The target is a SLAP domain-containing protein from Fictibacillus, and the sequence used here may be a single domain of it. Its binding site combines a helical stretch, the face of several strands, and a loop bearing a tyrosine and a lysine.

Target sequence: MQRLVYENSWDKAVADQDRETIEKVFQETCIPGEQETSFSMIRTALNYKGELLVTGVLHNYKQDRFTVEKKQLTYKEEGRTIAESVFTIPQIVLEAETSMPWTFIFPVESIKNEPVLAGGQLDFIN

The binder is a nanobody, which starts as: QVQLVEYGGGSVQAGGYLRLSCVASGSTFSLLDLGWYRQAPGKERELVASIDSDGTTDYADSVKGRFTISRDNAKNTVYLQMNSLKPEDTAVYYCAADQRRGIPRRYWGQGTQVTVSS

The predicted pose of the binder on its target:
């Protein structure tokens, strides 16, 4: 059965209200019998530096551990590519049948088009 | 929830100095990105200075060389040292925190008035 887990720094920092939101998204977006890793969107924002923050629940439905090492991610809005970058995030270790909230931070230089912060989708390319 | 409280505002003459502080509670301070914003009457709130969780700083052009932002993670406090104050610096100054771990959120303090008379 798919389990929701928190990376250590998230577990320390996330307020109860945000835990409730994350749990709801996990329950609503977890797909029984799914076999592909996926990412379910919660929020997209720009920070004070202009970096693009893409927050959601990462689902590993496989029986193998999933990690983010040299993974190319593309963020699109309504099918238009907004940002694309390569990520290596040692903190992300998803065991078999686990899901985890995470925020992917796209550097300003990786932003190809101005975001409207709506209708977003995050995909792993490789 | 993060709560932010600003201290140190007041009235000074041009050329003077003030030190603002902002104490945070309700979250892990070392994981927050912090900034000082200001808003003069009838104007939009503008970023004055920022310091992220790894200590990288940035400043608005209008305050470079006069203002210094710093943070003390042990005291959950961010500071703004304001030197060579000008009447144009008169505004309400707001502390802000951006949550780096968790759902992205910006928290604001209540603001503190800085008045610089000529």
């Amino acid at each position: 059965m798919q389990r929701l887990v928190y990376e250590n720094s998230w577990d320390k920092a996330v307020a109860d209200q945000d835990r409730e939101t994350i749990e709801k998204v996990f329950q609503e977006t977890c797909i029984p019998g799914e076999q592909e890793t996926s990412f379910s969107m919660i929020r997209t924002a720009l920070n004070y530096k202009g970096e693009l923050l893409v927050t959601g629940v990462l689902h590993n439905y496989k029986q193998d551990r999933f990690t983010v090492e040299k993974k190319q991610l593309t963020y699109k809005e309504e099918g238009r590519t907004i940002a694309e970058s390569v990520f290596t995030i040692p903190q992300i270790v998803l065991e078999a049948e686990t899901s985890m909230p995470w925020t992917f931070i796209f550097p300003v230089e990786s932003i190809k088009n101005e975001p409207v912060l709506a209708g977003g989708q995050l995909d792993f390319i490789n | 929830q993060v709560q932010l409280v600003e201290y140190g505002g007041g009235s000074v003459q041009a050329g003077g100095y003030l030190r603002l502080s902002c104490v945070a509670s309700g979250s892990t301070f070392s994981l927050l990105d912090l900034g000082w914003y200001r808003q003069a009457p009838g104007k939009e709130r503008e970023l004055v200075a920022s310091i992220d969780s790894d200590g990288t700083t940035d400043y608005a052009d209008s305050v470079k060389g006069r203002f210094t932002i710093s943070r003390d993670n042990a005291k959950n406090t961010v500071y703004l040292q304001m030197n060579s104050l000008k009447p144009e610096d008169t505004a309400v100054y707001y502390c802000a925190a951006d949550q780096r771990r968790g759902i992205p959120r910006r928290y604001w303090g209540q603001g503190t008035q800085v008045t610089v008379s000529s």

Numbering runs sequentially along each chain, not by an antibody scheme. All the structures and binding outcomes that follow come from computation, and none has been measured.

The target's helical side presents Ser9, Trp10, Ala13 and Asp18, its strands Ile42, Arg43, Leu53, Thr55 and Thr103, and its loop Tyr48 and Lys49. The nanobody's third binding loop, CDR3, lies across the helices and strands, while residues from CDR1 and CDR2 meet the target's loop. Each variant is compared with its parent, the best design so far.

What happens when R101K trades one positive side chain for another in CDR3? The predicted effect is neutral, and the parent stays. Arg101 hydrogen-bonds to target Ser9 and lies against Ser9, Trp10 and Trp102, whereas lysine rests against Ser9 and Ala13. The arginine's hydrogen bond and tryptophan contacts therefore seem dispensable.

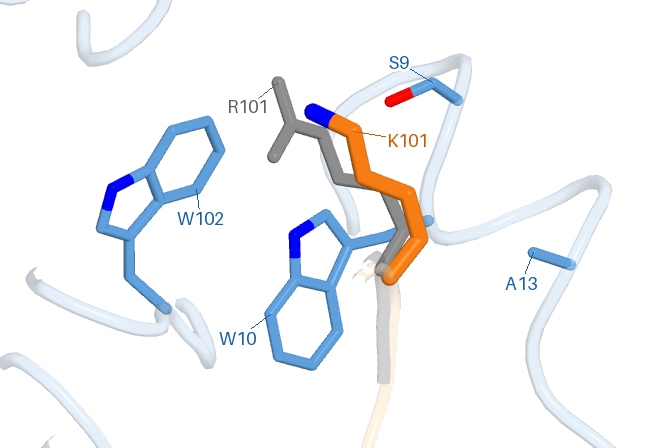
R101K is shown with the old side chain in gray, the new one in orange, and target Ser9, Trp10, Ala13 and Trp102 in blue. These views use one predicted model apiece and draw its polar contacts as dashes; the text goes by what most predictions agree on, which may be fewer bonds.

How does the binder take D33K/D98F, which replaces an aspartate in CDR1 and another in CDR3? The predicted effect is strongly negative. In the parent, Asp33 leans on target Tyr48, and Asp98 grazes Asn47 and Tyr48. The variant cannot be placed reliably on the target. Removing two acids and adding a positive charge near target Lys49 may be unfavorable, but the two replacements cannot be judged separately.

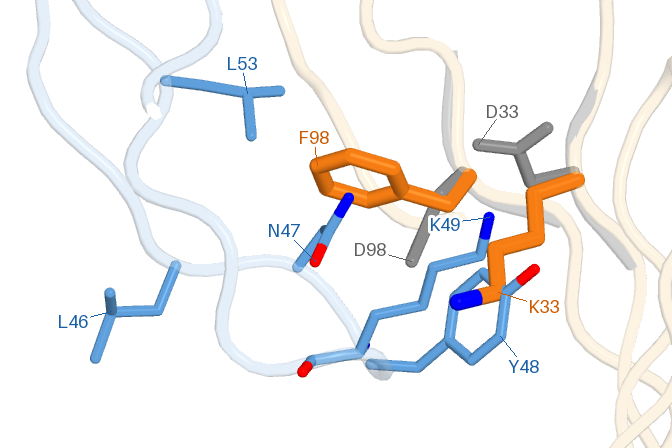
D33K/D98F is laid onto the parent's pose, beside target Leu46, Asn47, Tyr48, Lys49 and Leu53.

What about L31Y/D98E, an aromatic ring in CDR1 with a longer acid in CDR3? Here the predicted effect is positive, and the variant becomes the parent. Leu31 only brushes target Ser9 and Ala13, but Tyr31 settles against both. Glu98, one carbon longer than aspartate, lies against target Asn47 and Tyr48 and hydrogen-bonds to the Tyr48 backbone. Binder Arg101 also gains contact with Ala13. Both replacements plausibly close small gaps, so neither can claim the gain alone.

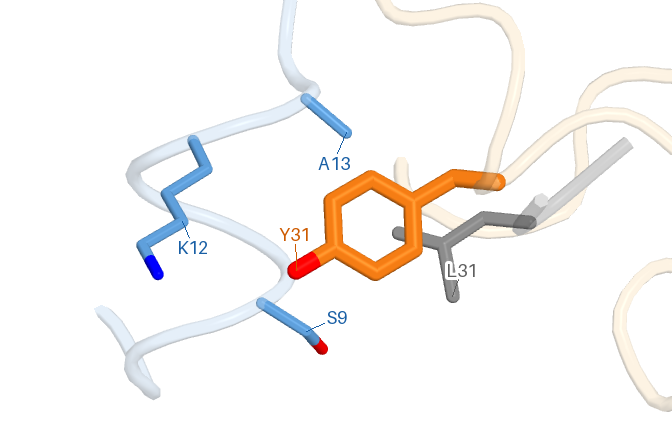
L31Y is shown with target Ser9, Lys12 and Ala13.

How does a shorter, uncharged amide compare, in E98N? Its predicted effect is sharply negative. Asn98 only skims target Tyr48, giving up the backbone hydrogen bond and the packing against Asn47. A new backbone hydrogen bond from binder Ile103 to target Asp18 does not compensate. Glutamate's reach, and perhaps its charge, appears to suit this loop.

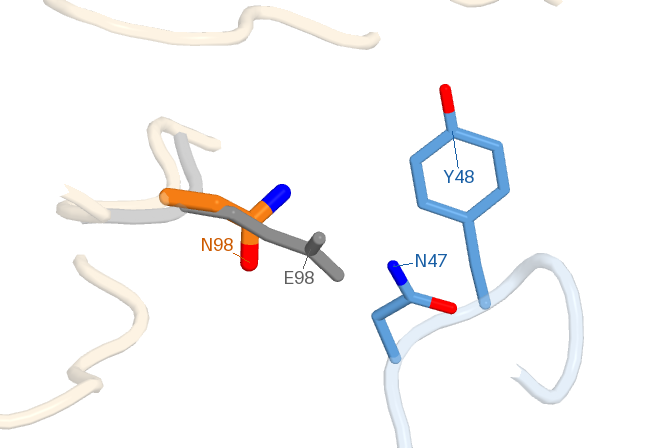
E98N is shown beside target Asn47 and Tyr48.

What do two rings in CDR3 do, as R101Y/I103P? The predicted effect is about neutral, and neither is kept. Tyr101 covers target Ser9, Trp10 and Ala13 as arginine does, without the hydrogen bond. Pro103 retains isoleucine's contacts with target Asp18, Ile42 and Arg43, and exchanges Thr21 for Thr55. Some contacts lapse elsewhere, including a hydrogen bond from binder Thr28 to the target's Lys12 backbone, but similar overall coverage may explain the tie.

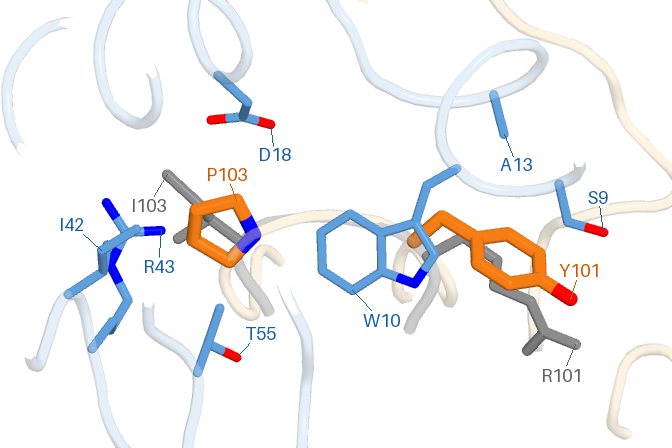
R101Y/I103P is shown with target Ser9, Trp10, Ala13, Asp18, Ile42, Arg43 and Thr55.

What follows from Y31E/G102A, an acid in CDR1 and one added methyl group in CDR3? A large negative effect is predicted. Glu31 gives up the ring's packing and only grazes target Ser9. Ala102, like glycine, lightly touches target Trp10, Val14 and Thr103, while binder Thr28 and Gln99 lose their hydrogen bonds to the target. The new charge may be unwelcome, or the methyl may disturb the loop's shape; this pair cannot tell us which.

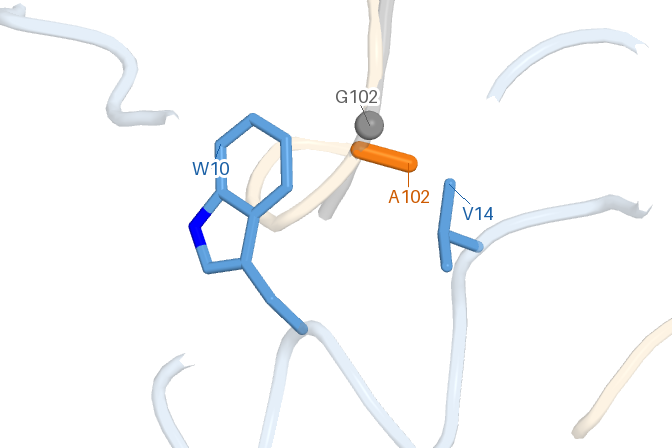
G102A is shown with target Trp10 and Val14.

And if position 101 becomes small and branched, with R101V? The predicted effect is positive, so valine is carried forward. It meets the same target residues as arginine, Ser9, Trp10 and Ala13, although the hydrogen bond to Ser9 goes, as does the one from binder Gln99 to target Asp18. The contacts alone do not explain the gain. Perhaps a compact nonpolar group fits this patch more easily than the larger arginine, lysine or tyrosine.

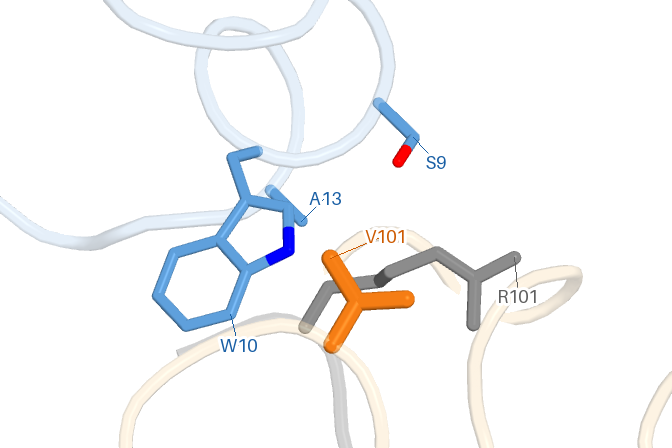
R101V is shown against target Ser9, Trp10 and Ala13.

What does removing a hydroxyl from CDR1 do, in Y31F? The effect is predicted to be neutral, and tyrosine stays. Phe31 keeps the contacts with target Ser9 and Ala13 and adds Lys12, while binder Gln99 regains its hydrogen bond to Asp18. The hydroxyl seems to contribute little.

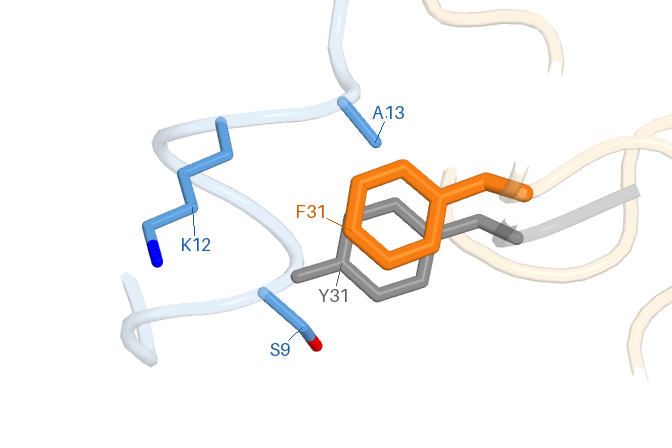
Y31F is shown with target Ser9, Lys12 and Ala13.

How does E98G/V101L fare, removing one CDR3 side chain and lengthening another? Its predicted effect is negative. Gly98 has no lasting contact with the target, so the hold on Asn47 and Tyr48 is gone. Leu101 still meets target Ser9 and Ala13 but loses Trp10. The earlier E98N result makes the missing glutamate a likely cause, though leucine may share the cost.

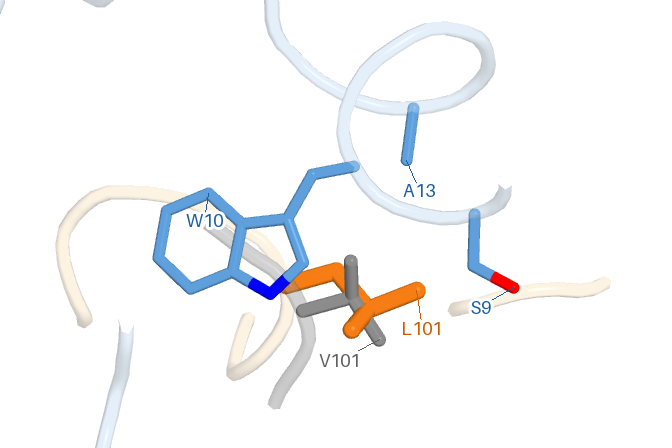
V101L is shown beside target Ser9, Trp10 and Ala13.

What if two CDR3 positions grow together, as in E98Y/G102Q? The prediction is strongly negative. In the parent, Glu98 hydrogen-bonds to the target's Tyr48 backbone, and the backbone of Gly102 bonds to target Thr103. The variant has no trustworthy placement, so there are no new contacts to read. Glutamine may crowd a spot where the binder's main chain runs close to the target.

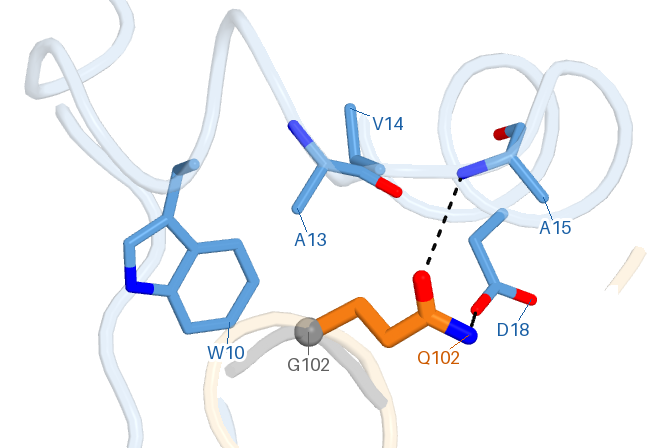
G102Q is shown with target Trp10, Ala13, Val14, Ala15 and Asp18.

What comes of D52K/G102N, a charge reversal in CDR2 with an amide in CDR3? The predicted effect is heavily negative, with no dependable bound arrangement. The parent's Asp52 forms a salt bridge with target Lys49, and lysine would put a like charge in its place. Asparagine also adds bulk where Gly102 approaches target Thr103. Either could be responsible.

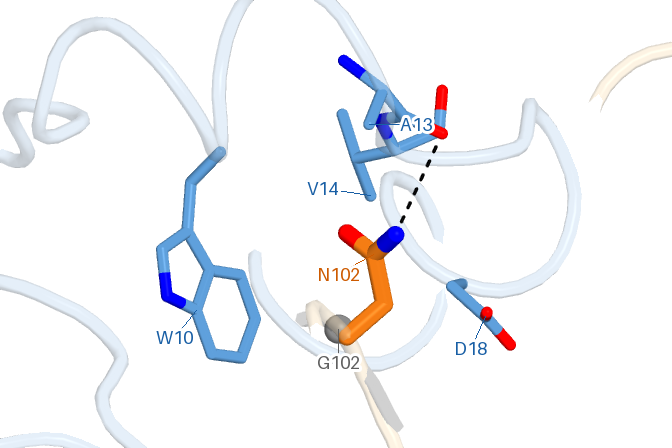
G102N is shown with target Trp10, Ala13, Val14 and Asp18.

How do aromatic rings in CDR1 and CDR3 behave, in S27W/E98Y? Together they have a negative predicted effect. Ser27 grazes target Ala13, and tryptophan merely skims the stretch from Lys12 to Ala15. Tyr98 lies against target Asn47, Tyr48 and Leu53 but lacks glutamate's backbone hydrogen bond, which broader packing may not replace. The loss is smaller than with E98Y/G102Q, suggesting that glutamine adds harm of its own there.

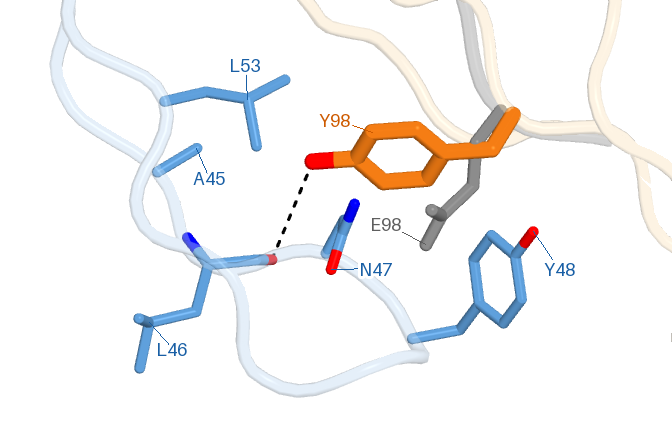
E98Y is shown with target Ala45, Leu46, Asn47, Tyr48 and Leu53.

What if CDR1 gives up a ring and CDR3 gains one, through Y31N/G102F? The predicted effect is steeply negative. Asn31 makes no persistent contact. Phe102 keeps the backbone bond to target Thr103 and covers Ser9, Trp10 and Ala13, but binder Val101 loses Ser9 and Trp10. The new ring appears to displace its neighbor from that patch.

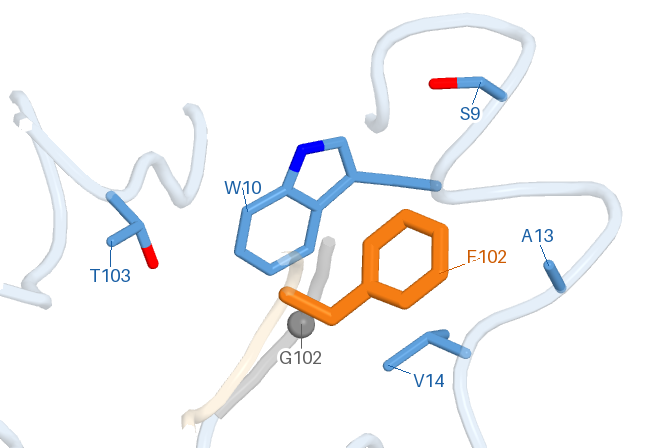
G102F is shown with target Ser9, Trp10, Ala13, Val14 and Thr103.

Where does S50G/P104E lead, trimming CDR2 and putting an acid in CDR3? It leads to a negative predicted effect. Ser50 rests on target Tyr48, which glycine hardly reaches. Glu104 preserves proline's backbone hydrogen bond to target Arg43 and its contacts with Ala45 and Leu53, but no longer packs against Arg43 or Thr55. A rigid, nonpolar ring may suit this strand surface better, although the two losses cannot be separated.

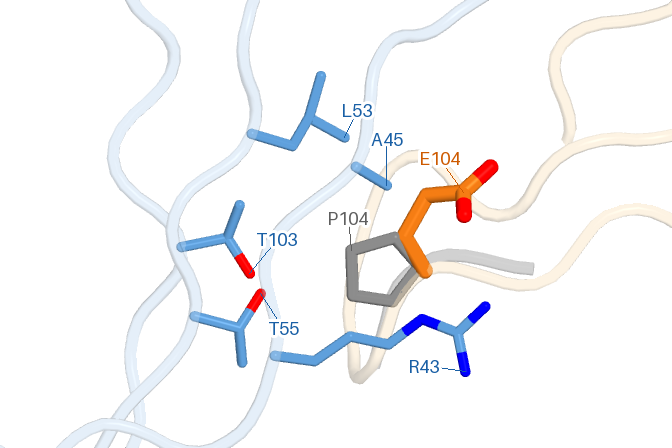
P104E is shown with target Arg43, Ala45, Leu53, Thr55 and Thr103.

What does the largest side chain do in CDR3, with I103W? The predicted effect is strongly negative. Ile103 sits among target Asp18, Thr21, Ile42 and Arg43, between helix and strand, and with tryptophan no reliable complex emerges. Since proline is tolerated here in an earlier pair, the likely problem is size.

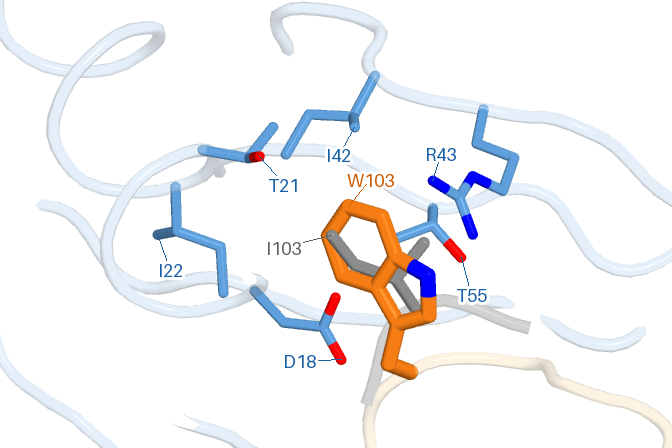
I103W is shown with target Asp18, Thr21, Ile22, Ile42, Arg43 and Thr55.

And how does Y31N fare by itself? Its predicted effect is neutral, and the parent is retained. Tyrosine's packing against target Ser9 and Ala13 shrinks to a light touch on Ala13, at little apparent cost. This points to Phe102 as the source of the large loss in Y31N/G102F, and hints that Glu98 matters more than Tyr31 in their joint gain.

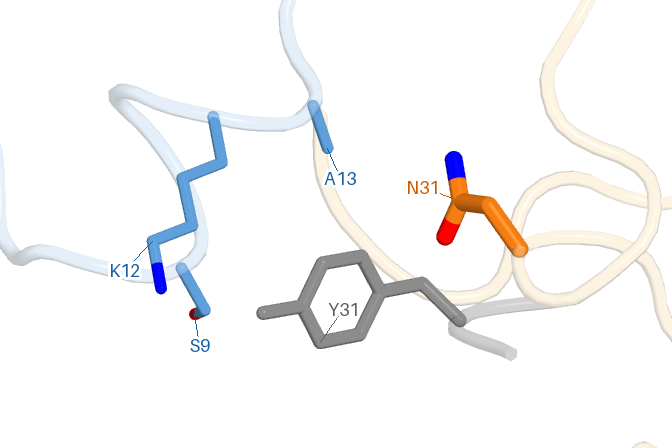
Y31N is shown beside target Ser9, Lys12 and Ala13.

What about branched side chains in CDR2 and CDR3, as S50V/G102I? A large negative effect is predicted. Val50 lies against target Tyr48 as serine does. Ile102 keeps the backbone bond to target Thr103 and adds packing against Trp10 and Ala13, but binder Tyr31, Glu98 and Arg100 lose their packing against target Ser9, Tyr48 and Ile105, respectively. Bulk at 102 may shift the binder's seating, though valine is not tested alone.

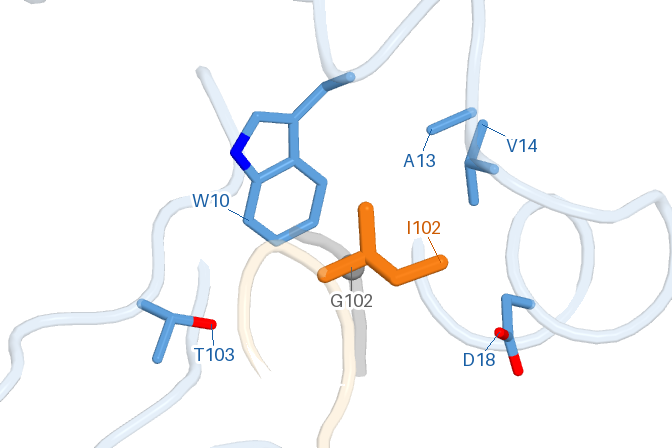
G102I is shown with target Trp10, Ala13, Val14, Asp18 and Thr103.

What happens with S27N/I51F, an amide in CDR1 and a ring in CDR2? The predicted effect is positive, and both are kept. Ser27 and Ile51 only brush target Ala13 and Tyr48, respectively, and neither new residue touches the target consistently. The gains lie elsewhere: binder Ser50 now hydrogen-bonds to target Tyr48, Asp52 rests against that ring, and Gln99 recovers its bond to target Asp18. Phe51 may reposition its two neighbors, but the credit belongs to the pair.

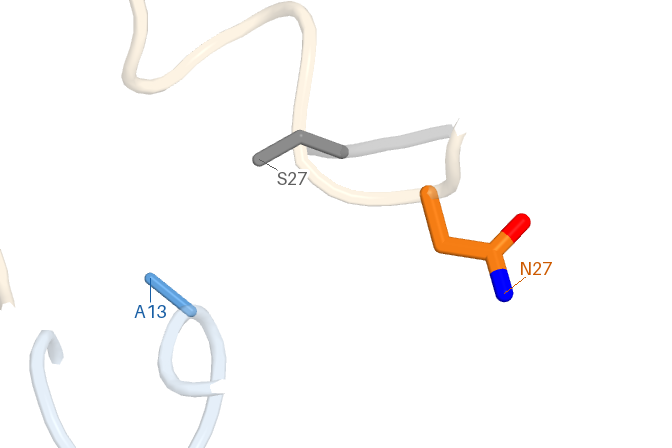
S27N is shown with target Ala13.

This variant is the best overall, and its predicted binding is far better than that of the starting design. It carries S27N/L31Y/I51F/D98E/R101V.

Final sequence: QVQLVEYGGGSVQAGGYLRLSCVASGNTFSYLDLGWYRQAPGKERELVASFDSDGTTDYADSVKGRFTISRDNAKNTVYLQMNSLKPEDTAVYYCAAEQRVGIPRRYWGQGTQVTVSS

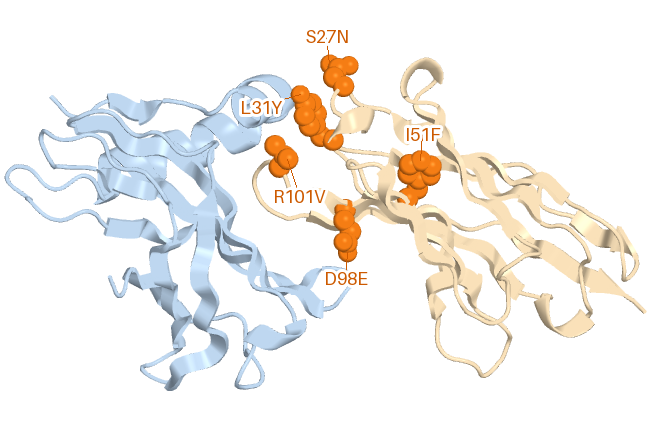
The whole final complex is shown with the target in pale blue, the binder in pale orange, and the side chains that differ from the start as orange spheres.

So what does this target want from a binder? The predictions favor a CDR3 that lies close across its helices and strands. Glutamate is preferred at 98, where it reaches the backbone of target Tyr48, and compact valine at 101, against target Ser9, Trp10 and Ala13. Glycine is favored at 102: every variant replacing it fares far worse, although each also carries another replacement. Position 103 suits a moderately sized nonpolar residue such as isoleucine, and Pro104 covers the strands while its backbone bonds to target Arg43.

Around that core, the best model has binder Ser50 and Asp52 hydrogen-bonded to target Tyr48, with salt bridges from binder Asp52, Arg100 and Arg105 to target Lys49, Glu51 and Asp18, respectively. Position 31 is more forgiving, accepting tyrosine, phenylalanine or asparagine. The predictions argue against shortening or removing Glu98, adding a side chain at 102, or putting tryptophan at 103. Less certainly, because the evidence comes from pairs, they also disfavor an acid at 104 and lysines in place of the acids facing the target's Tyr48 and Lys49.